The target is a YHS domain-containing protein from Pseudomonadota: MTGHFSLMTIILLFTSSALATEPLVYTGLRSNTALGGYDSVSYFESGQPAKGSAGHATEYNGATWRFANPENLARFKNDPQRYAPSYGGYCAWAVSQGYLAKGDPQHWAIRNERLYLNVNKSVHDQWLADPEGFILKANANWPRVLE

The starting antibody Fv, with heavy (HC) and light (LC) chains each numbered sequentially: VH: EVQLVQSGAEVKKPGASVKVSCKASGYTFTDYNIYWVRQAPGQGLEWIGEIIKLFDRTNFNEKFKSRATLTVDTSTSTAYLELSSLRSEDTAVYYCARGDHMAYWGQGTLVTVSS VL: DIQMTQSPSSLSASVGDRVTITCKASQNIYILLAWFQQKPGKAPKGLIYSASKLHSGVPSRFSGSGSGTDFTLTISSLQPEDFATYYCQQSLDTPWTFGQGTKVEIK

The two are predicted to dock like this:
């Protein structure tokens, strides 16, 4: 019955981790819909953004993804890592700077077979001046920037 | 044409503060980082920090974080660096630069801290 | 912090010479390296970004190369206006550190 005190493990349970980790996919505040409801496959297949519909949707990485037609939905389901935008659809330039901003479906580029978004035209133009450099910086910050 | 025009030279005593301005023109002021860099006489370049209004973000070199303040005034397209608790080793030329690979620099502001 | 070390600290050269300046990073910075030129009493001027890309208006006699930790600035035929101090800078992680500089002087 002795020695019941030989085991008080001091548990430093407090972690300084953030109370909230940012979502892996950008969906905005009042929505769980990725990419503002735009079809991420349409950038690759037709070279431009297209609105998706609720009738052609799937779940991926905790968000709802919508597609303009059943063929694009099927393409995404077969290879979501290929068709989902880089950095969860957050602004690629902002990630390169170590922070998060929305990605605008209208300010986009495909580089090395990957989709990238930016928050607005001005930031998109900055990113386009050196995409390789900004991608390298963003890759160094992703996914740590979510913390 | 992109221009960054800084305030004039200043002479300060140890323990004082200085506020350097950088007026930007020729671009969308809010959408670019403004970097602050200093150069002590005969020395190299040292990054102090950066600010971008579009995202309301600042970043600092930890060396300066406790004494440096970065602000902007969007109505005048002007960025400010304030450095407090000055000492003789803060004597330097202070530059602002636009963050797109620092393609555009202000002319520099000499701050002299007399011991 | 990522340290940037330039070599040499200074050099003397004649107009028309080929000049090389090296910059070594304390860790892999990929291609995230810029070069600046500074003349006495003037602000620095951007020459090269992302290791090898020339800023607009920079003469083609300037070139940059390297990746990882070892980088080189080359001036293929030195001109009178190229006598200046040259700095490298990394842009991978804060603080954005500069090399100590290389002064190019007239022989």
């Amino acid at each position: 019955m002795t020695g019941h005190f030989s085991l008080m493990t001091i548990i430093l349970l407090f972690t300084s981790s953030a109370l909230a980790t940012e979502p892996l996919v950008y969906t905005g505040l009042r929505s769980n819909t990725a990419l503002g409801g735009y079809d991420s496959v349409s950038y690759f297949e037709s070279g431009q953004p297209a609105k998706g519909s609720a009738g052609h949707a799937t779940e991926y990485n905790g968000a709802t993804w919508r597609f303009a037609n059943p063929e694009n939905l099927a393409r995404f389901k077969n290879d979501p890592q290929r068709y989902a935008p880089s950095y969860g659809g957050y602004c690629a330039w902002a990630v390169s700077q170590g922070y998060l901003a929305k990605g605008d479906p209208q300010h986009w580029a495909i580089r090395n077979e990957r989709l990238y978004l930016n928050v607005n035209k001005s930031v998109h133009d900055q990113w386009l001046a050196d995409p390789e450099g900004f991608i390298l910086k963003a890759n160094a910050n992703w996914p740590r920037v979510l913390e | 044409e992109v221009q960054l025009v800084q305030s004039g030279a200043e002479v300060k005593k140890p323990g004082a503060s200085v506020k350097v301005s950088c007026k930007a023109s020729g671009y969308t002021f809010t959408d670019y980082n403004i970097y602050w860099v200093r150069q002590a006489p005969g020395q190299g370049l040292e990054w102090i920090g950066e600010i971008i209004k579009l995202f309301d973000r600042t970043n600092f070199n930890e060396k300066f974080k406790s004494r440096a303040t970065l602000t902007v005034d969007t109505s005048t397209s002007t960025a400010y660096l304030e450095l407090s608790s000055l000492r003789s080793e803060d004597t330097a030329v202070y530059y602002c630069a636009r963050g797109d690979h620092m393609a555009y620099w202000g002319q520099g502001t000499l701050v002299t801290v007399s011991s | 912090d990522i340290q940037m070390t330039q070599s040499p600290s200074s050099l003397s050269a004649s107009v028309g010479d080929r000049v090389t300046i090296t910059c070594k990073a304390s860790q892999n910075i990929y291609i995230l390296l810029a070069w600046f030129q500074q003349k006495p009493g003037k602000a620095p001027k951007g020459l090269i970004y992302s290791a090898s890309k020339l800023h607009s208006g920079v003469p083609s006699r300037f070139s940059g190369s390297g990746s990882g930790t070892d980088f080189t600035l080359t001036i293929s035929s030195l001109q009178p206006e190229d006598f200046a101090t040259y700095y490298c800078q990394q842009s991978l992680d804060t603080p954005w550190t500069f090399g100590q500089g290389t002064k190019v002087e007239i022989k």

All structures and binding changes here are computed predictions, and none has been confirmed by measurement.

What does HC R57Q do in CDR-H2? It is predicted to weaken binding greatly. Glutamine still lies against target Y99, but the pose shifts: HC I52 trades target W93 for Y99, and HC F55 loses target V119. The longer arginine may help hold this loop in position.

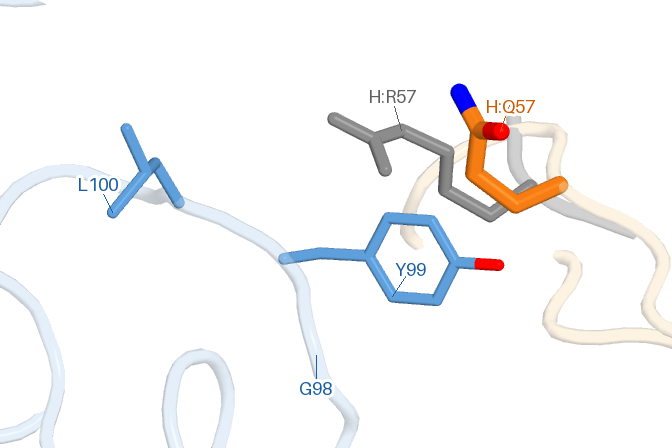
HC R57Q near target G98, Y99 and L100, with the old side chain gray, the new one orange and target residues blue. The close-ups each come from a single predicted structure, whose polar contacts are dashed; some don't hold up in repeat predictions, and the text doesn't count them.

How does HC D31L/F55M with LC Y30V fare, across CDR-H1, H2 and L1? The modelled interface deteriorates. HC L31 keeps a backbone hydrogen bond to target Q126 but cannot make aspartate's bonds to target N120 and S122. HC M55 exchanges target V119 for A94, while LC V30 still meets target L136. The lost hydrogen bonds are a plausible cost, though no edit is isolated.

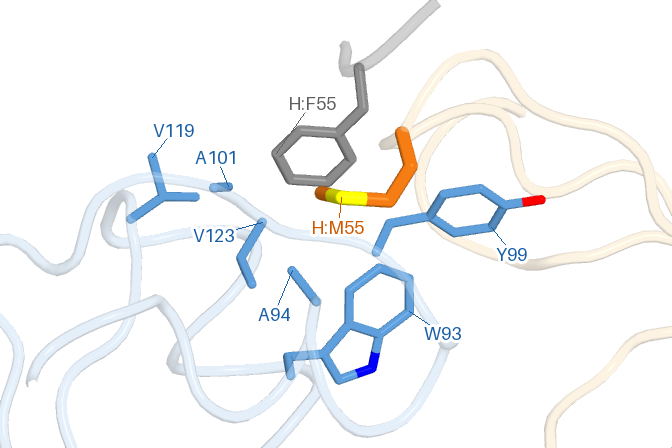
HC F55M among target W93, A94, Y99, A101 and V119.

Suppose CDR-L1 takes LC I31N/L32M: what follows? This step is expected to reduce affinity sharply. Originally, LC I31 rests against target E132 and L136, and LC L32 against target G133, L136 and K137. The variant cannot be placed reliably, so we can only infer that this helix prefers the branched, nonpolar pair.

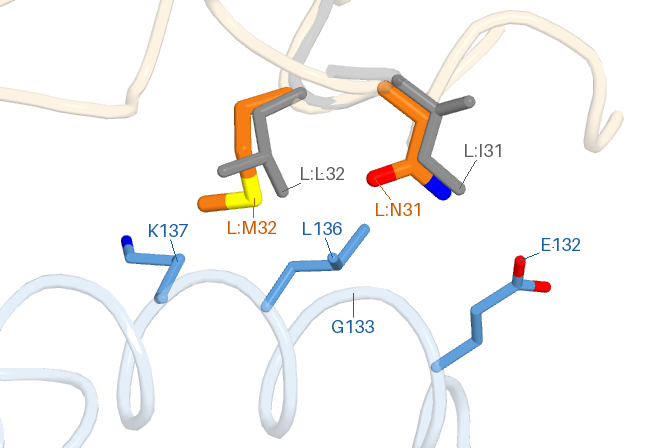
LC I31N/L32M laid onto the earlier pose, beside target E132, G133, L136 and K137.

What about HC N33L, in CDR-H1? It is a far poorer predicted binder. Asparagine hydrogen-bonds to target Q97, which a leucine side chain cannot do. That may matter in this background, but the variant has no dependable pose to examine.

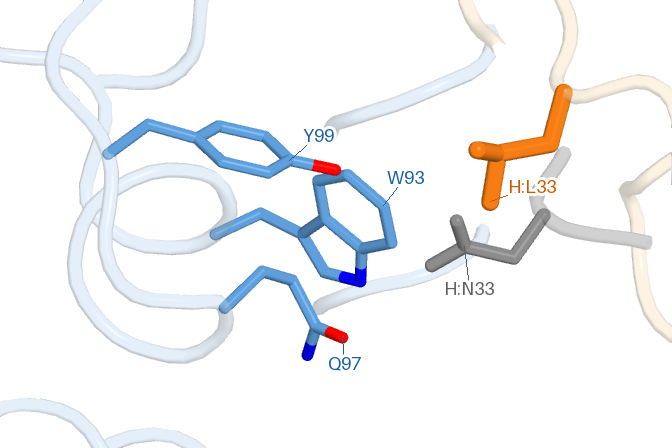
HC N33L beside target W93, Q97 and Y99.

And nearby HC Y35I? The modelled interface deteriorates badly. Tyrosine only grazes target Q97, and isoleucine makes no lasting contact. Elsewhere, HC I52 gains target Y99 and HC F55 loses target V119. These modest changes do not explain so large an effect.

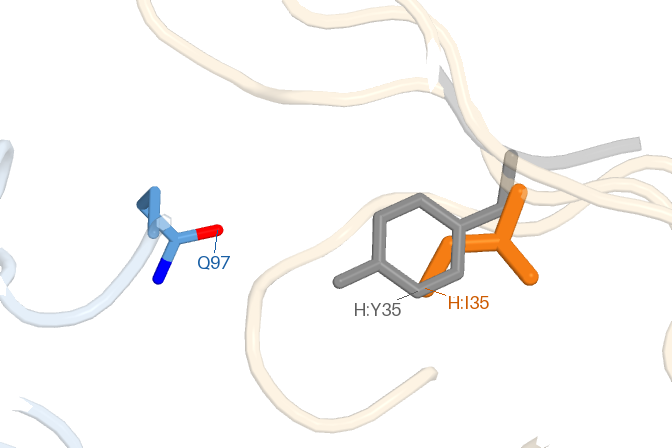
HC Y35I near target Q97.

What happens when HC F55I in CDR-H2 joins LC L32W in CDR-L1? The pair is predicted to diminish binding severely. HC F55 normally fills a patch formed by target W93, Y99, A101 and V119. Isoleucine may underfill it, or tryptophan may crowd the helix around target L136. With the variant's placement uncertain, neither explanation can be singled out.

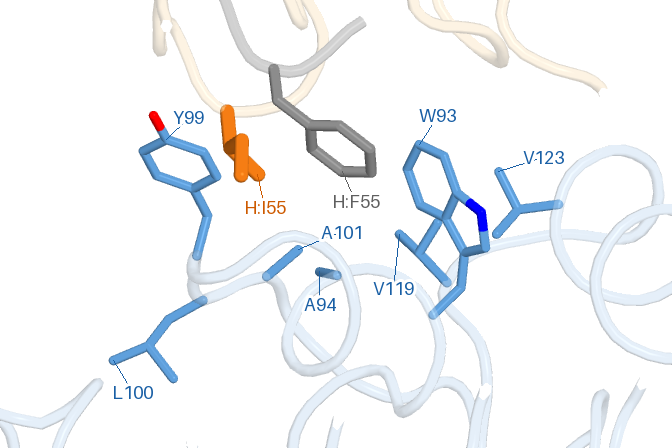
HC F55I among target W93, Y99, A101 and V119.

What would you expect of LC T94R/W96R, in CDR-L3? It is predicted to strengthen binding and becomes the incumbent. Where threonine had no stable contact, LC R94 reaches the backbone of target Q97 with a hydrogen bond. LC W96 only brushed target K137, and its replacement puts a like charge nearby. CDR-H2 also gains contacts with target W93, A94 and Y99 while losing V119. The gains may outweigh the repulsion, but the edits are not separated.

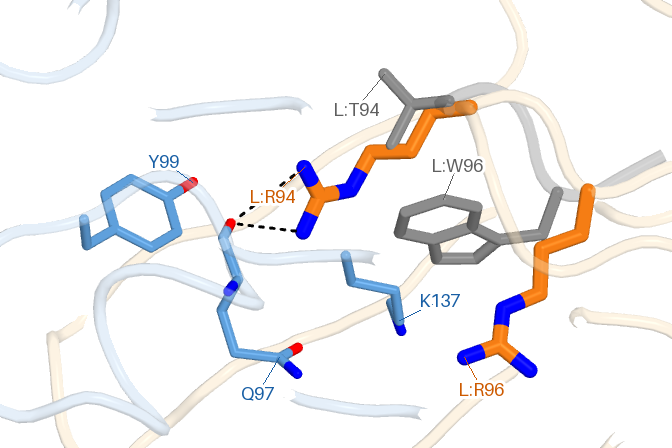
LC T94R/W96R near target Q97, Y99 and K137.

How does this incumbent respond to HC Y32I/D100Q, in CDR-H1 and H3? Affinity is expected to fall steeply. HC Y32 leans on target Q126, while HC D100 hydrogen-bonds to target Q97, touches F134 and forms a salt bridge with K137. The edits remove a ring and a charge, either of which could matter, and no trustworthy pose emerges.

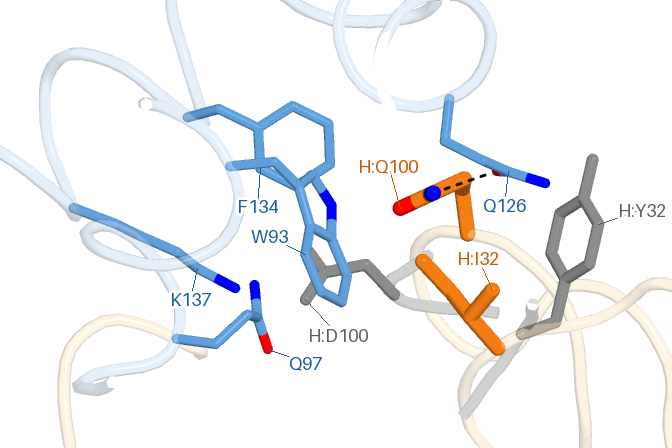
HC Y32I/D100Q with target Q97, Q126, F134 and K137.

What if HC N33L comes with LC Y30G/L33V in CDR-L1? The modelled interface improves, and all three edits carry forward. HC L33 keeps asparagine's contact with target W93 but drops the bond to Q97. LC G30 retains little of tyrosine's contact with target L136, and LC position 33 makes no steady contact either way. HC D31 gains a bond to target N120 and HC F55 regains target V119, although HC D100 loses its polar links and HC L54 leaves target W93. Since HC N33L alone fared badly, its effect apparently depends on the surrounding sequence, or its companions compensate.

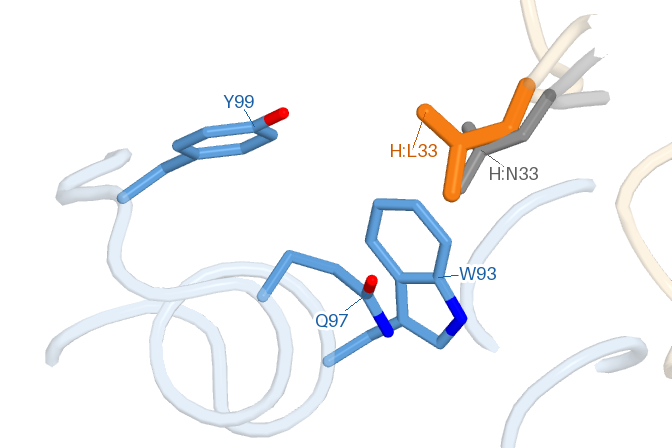
HC N33L with target W93, Q97 and Y99.

Where does HC Y32F with LC L32F/R94E lead? To a much poorer predicted binder. HC F32 still meets target Q126, but LC F32 loses target G133, and LC E94 cannot donate arginine's hydrogen bond to the target Q97 backbone. These losses may outweigh new contacts elsewhere, including a backbone bond from LC S91 to target K137.

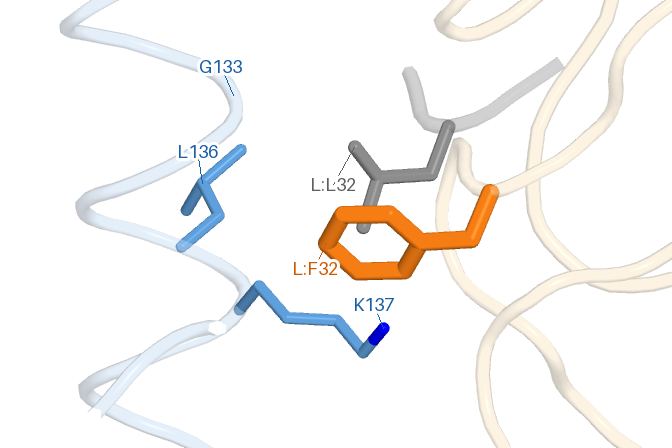
LC L32F beside target G133, L136 and K137.

Does LC K53R, in CDR-L2, make a difference? Predicted binding is about unchanged, so the incumbent stays. Lysine forms salt bridges with target D130 and E132, whereas arginine merely skims target A129. Perhaps those bridges contribute little overall, as is common when water competes for surface charges.

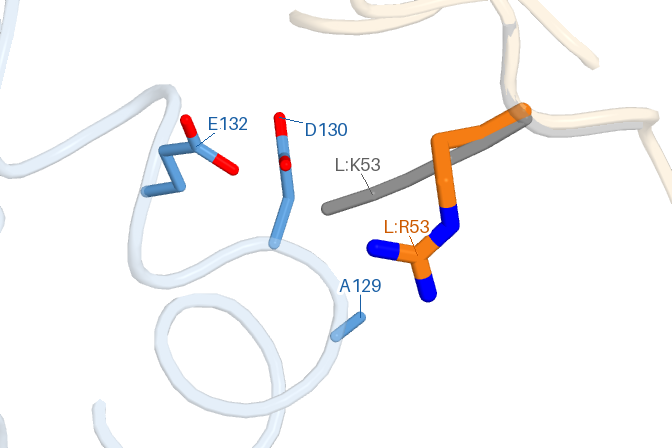
LC K53R near target A129, D130 and E132.

What comes of HC H101P, in CDR-H3? This step is predicted to boost binding and gives a new incumbent. Histidine touched and hydrogen-bonded to target D130, while proline makes no persistent contact. However, neighbouring HC D100 recovers its bond to target Q97 and its salt bridge with K137. Proline restricts the backbone and plausibly holds the aspartate in a useful position.

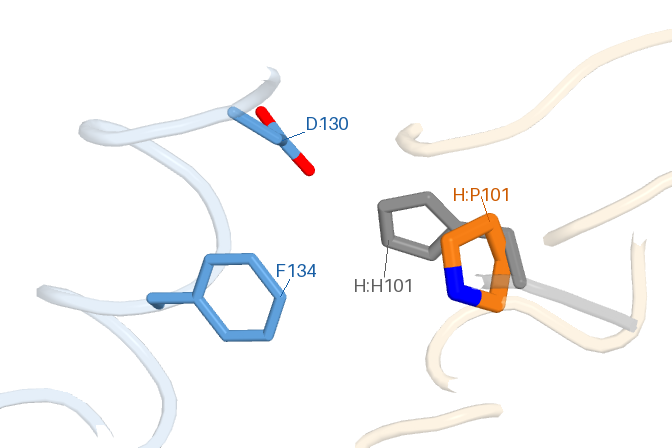
HC H101P near target D130 and F134.

What, then, of HC D100A next door? It is expected to reduce affinity. Alanine preserves the contact with target F134 but loses the hydrogen bond to Q97 and the salt bridge with K137. This single edit suggests that the carboxylate itself contributes.

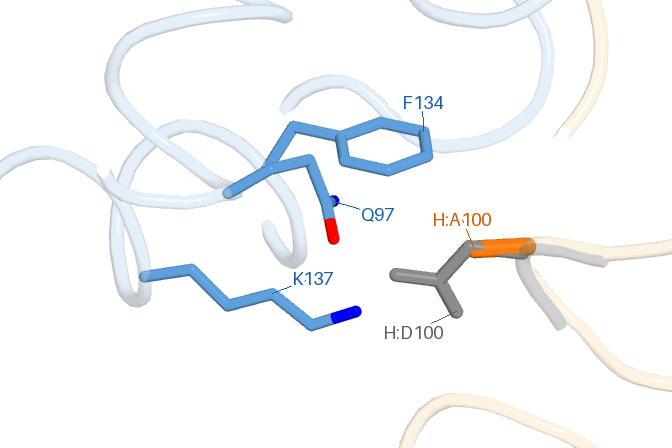
HC D100A beside target Q97, F134 and K137.

What if HC L33N/P101H and LC R94T restore three starting residues? The modelled interface deteriorates greatly. HC N33 and H101 regain their bonds to target Q97 and D130, respectively. Gone are leucine's contact with target W93, arginine's bonds to target Y99 and the Q97 backbone, and the bridge from HC D100 to target K137. The restored bonds seem an inadequate exchange.

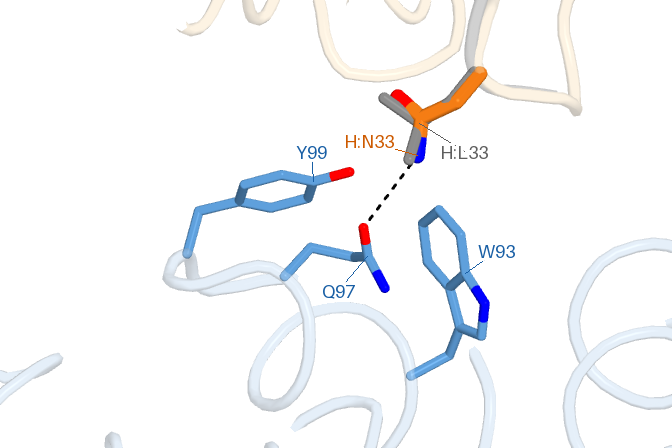
HC L33N beside target W93, Q97 and Y99.

And HC L33N with LC R94T, leaving the proline in place? This is predicted to weaken binding, though less severely. Asparagine again swaps nonpolar contact for a bond to target Q97, and threonine loses arginine's bonds. Their shares remain unresolved, but comparison with the previous step supports a benefit from HC P101.

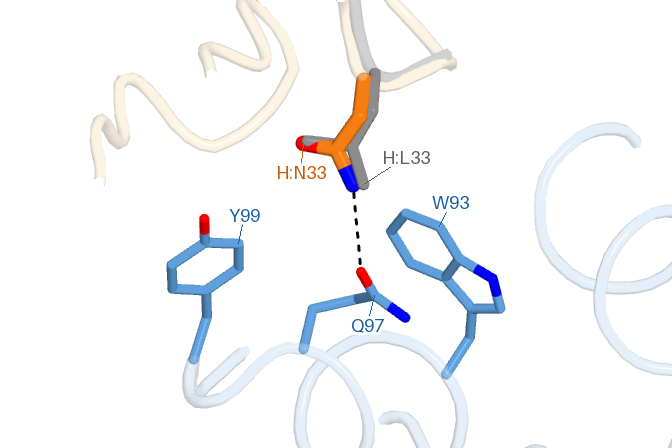
HC L33N with target W93, Q97 and Y99.

How about HC Y32Q with LC L32N, in each chain's first CDR? Binding is predicted to diminish sharply. HC Q32 scarcely reaches target Q126, where tyrosine sat snugly, and LC N32 keeps target K137 but loses G133 and L136. Polar amides appear to be poor substitutes for these packing surfaces.

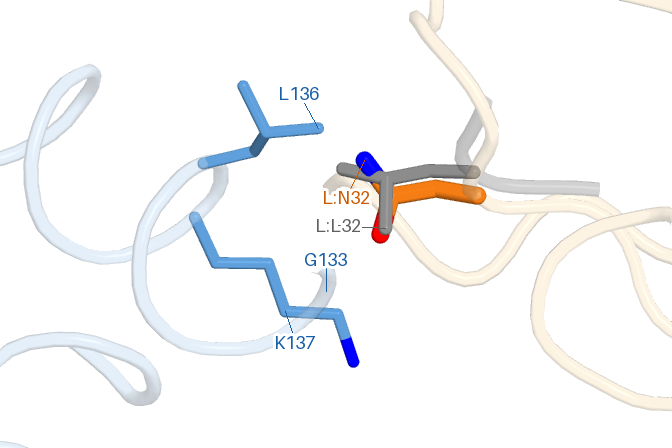
LC L32N near target G133, L136 and K137.

The best design overall, a far better predicted binder than the start, carries HC N33L/H101P and LC Y30G/L33V/T94R/W96R: VH: EVQLVQSGAEVKKPGASVKVSCKASGYTFTDYLIYWVRQAPGQGLEWIGEIIKLFDRTNFNEKFKSRATLTVDTSTSTAYLELSSLRSEDTAVYYCARGDPMAYWGQGTLVTVSS VL: DIQMTQSPSSLSASVGDRVTITCKASQNIGILVAWFQQKPGKAPKGLIYSASKLHSGVPSRFSGSGSGTDFTLTISSLQPEDFATYYCQQSLDRPRTFGQGTKVEIK

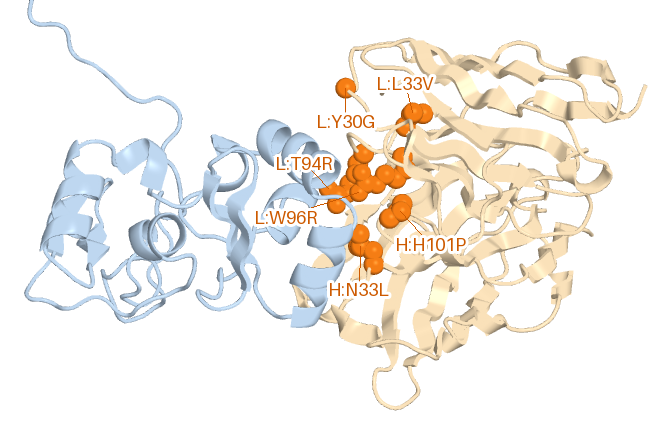
The final complex, with the target pale blue, the binder pale orange and side chains that differ from the start as orange spheres.

So what does this target want? Around target W93 and Y99, the predictions favor nonpolar cover from HC L33, I52 and aromatic F55, flanked by arginine at HC 57 and a long hydrogen-bond donor, arginine, at LC 94. They favor aspartate at HC 100 to link target Q97 and K137, supported by proline at HC 101. They also favor keeping HC D31 for target N120 and S122, an aromatic HC 32 against target Q126, and branched hydrophobic LC I31 and L32 against target L136. Near target D130, LC 53 tolerates lysine or arginine.

The predictions argue against HC R57Q, Y35I and D100A individually, and against HC N33L alone in the starting sequence. Every replacement of HC Y32, HC F55 or LC L32 also accompanies weaker predicted binding, though always alongside other edits, so those warnings are less certain.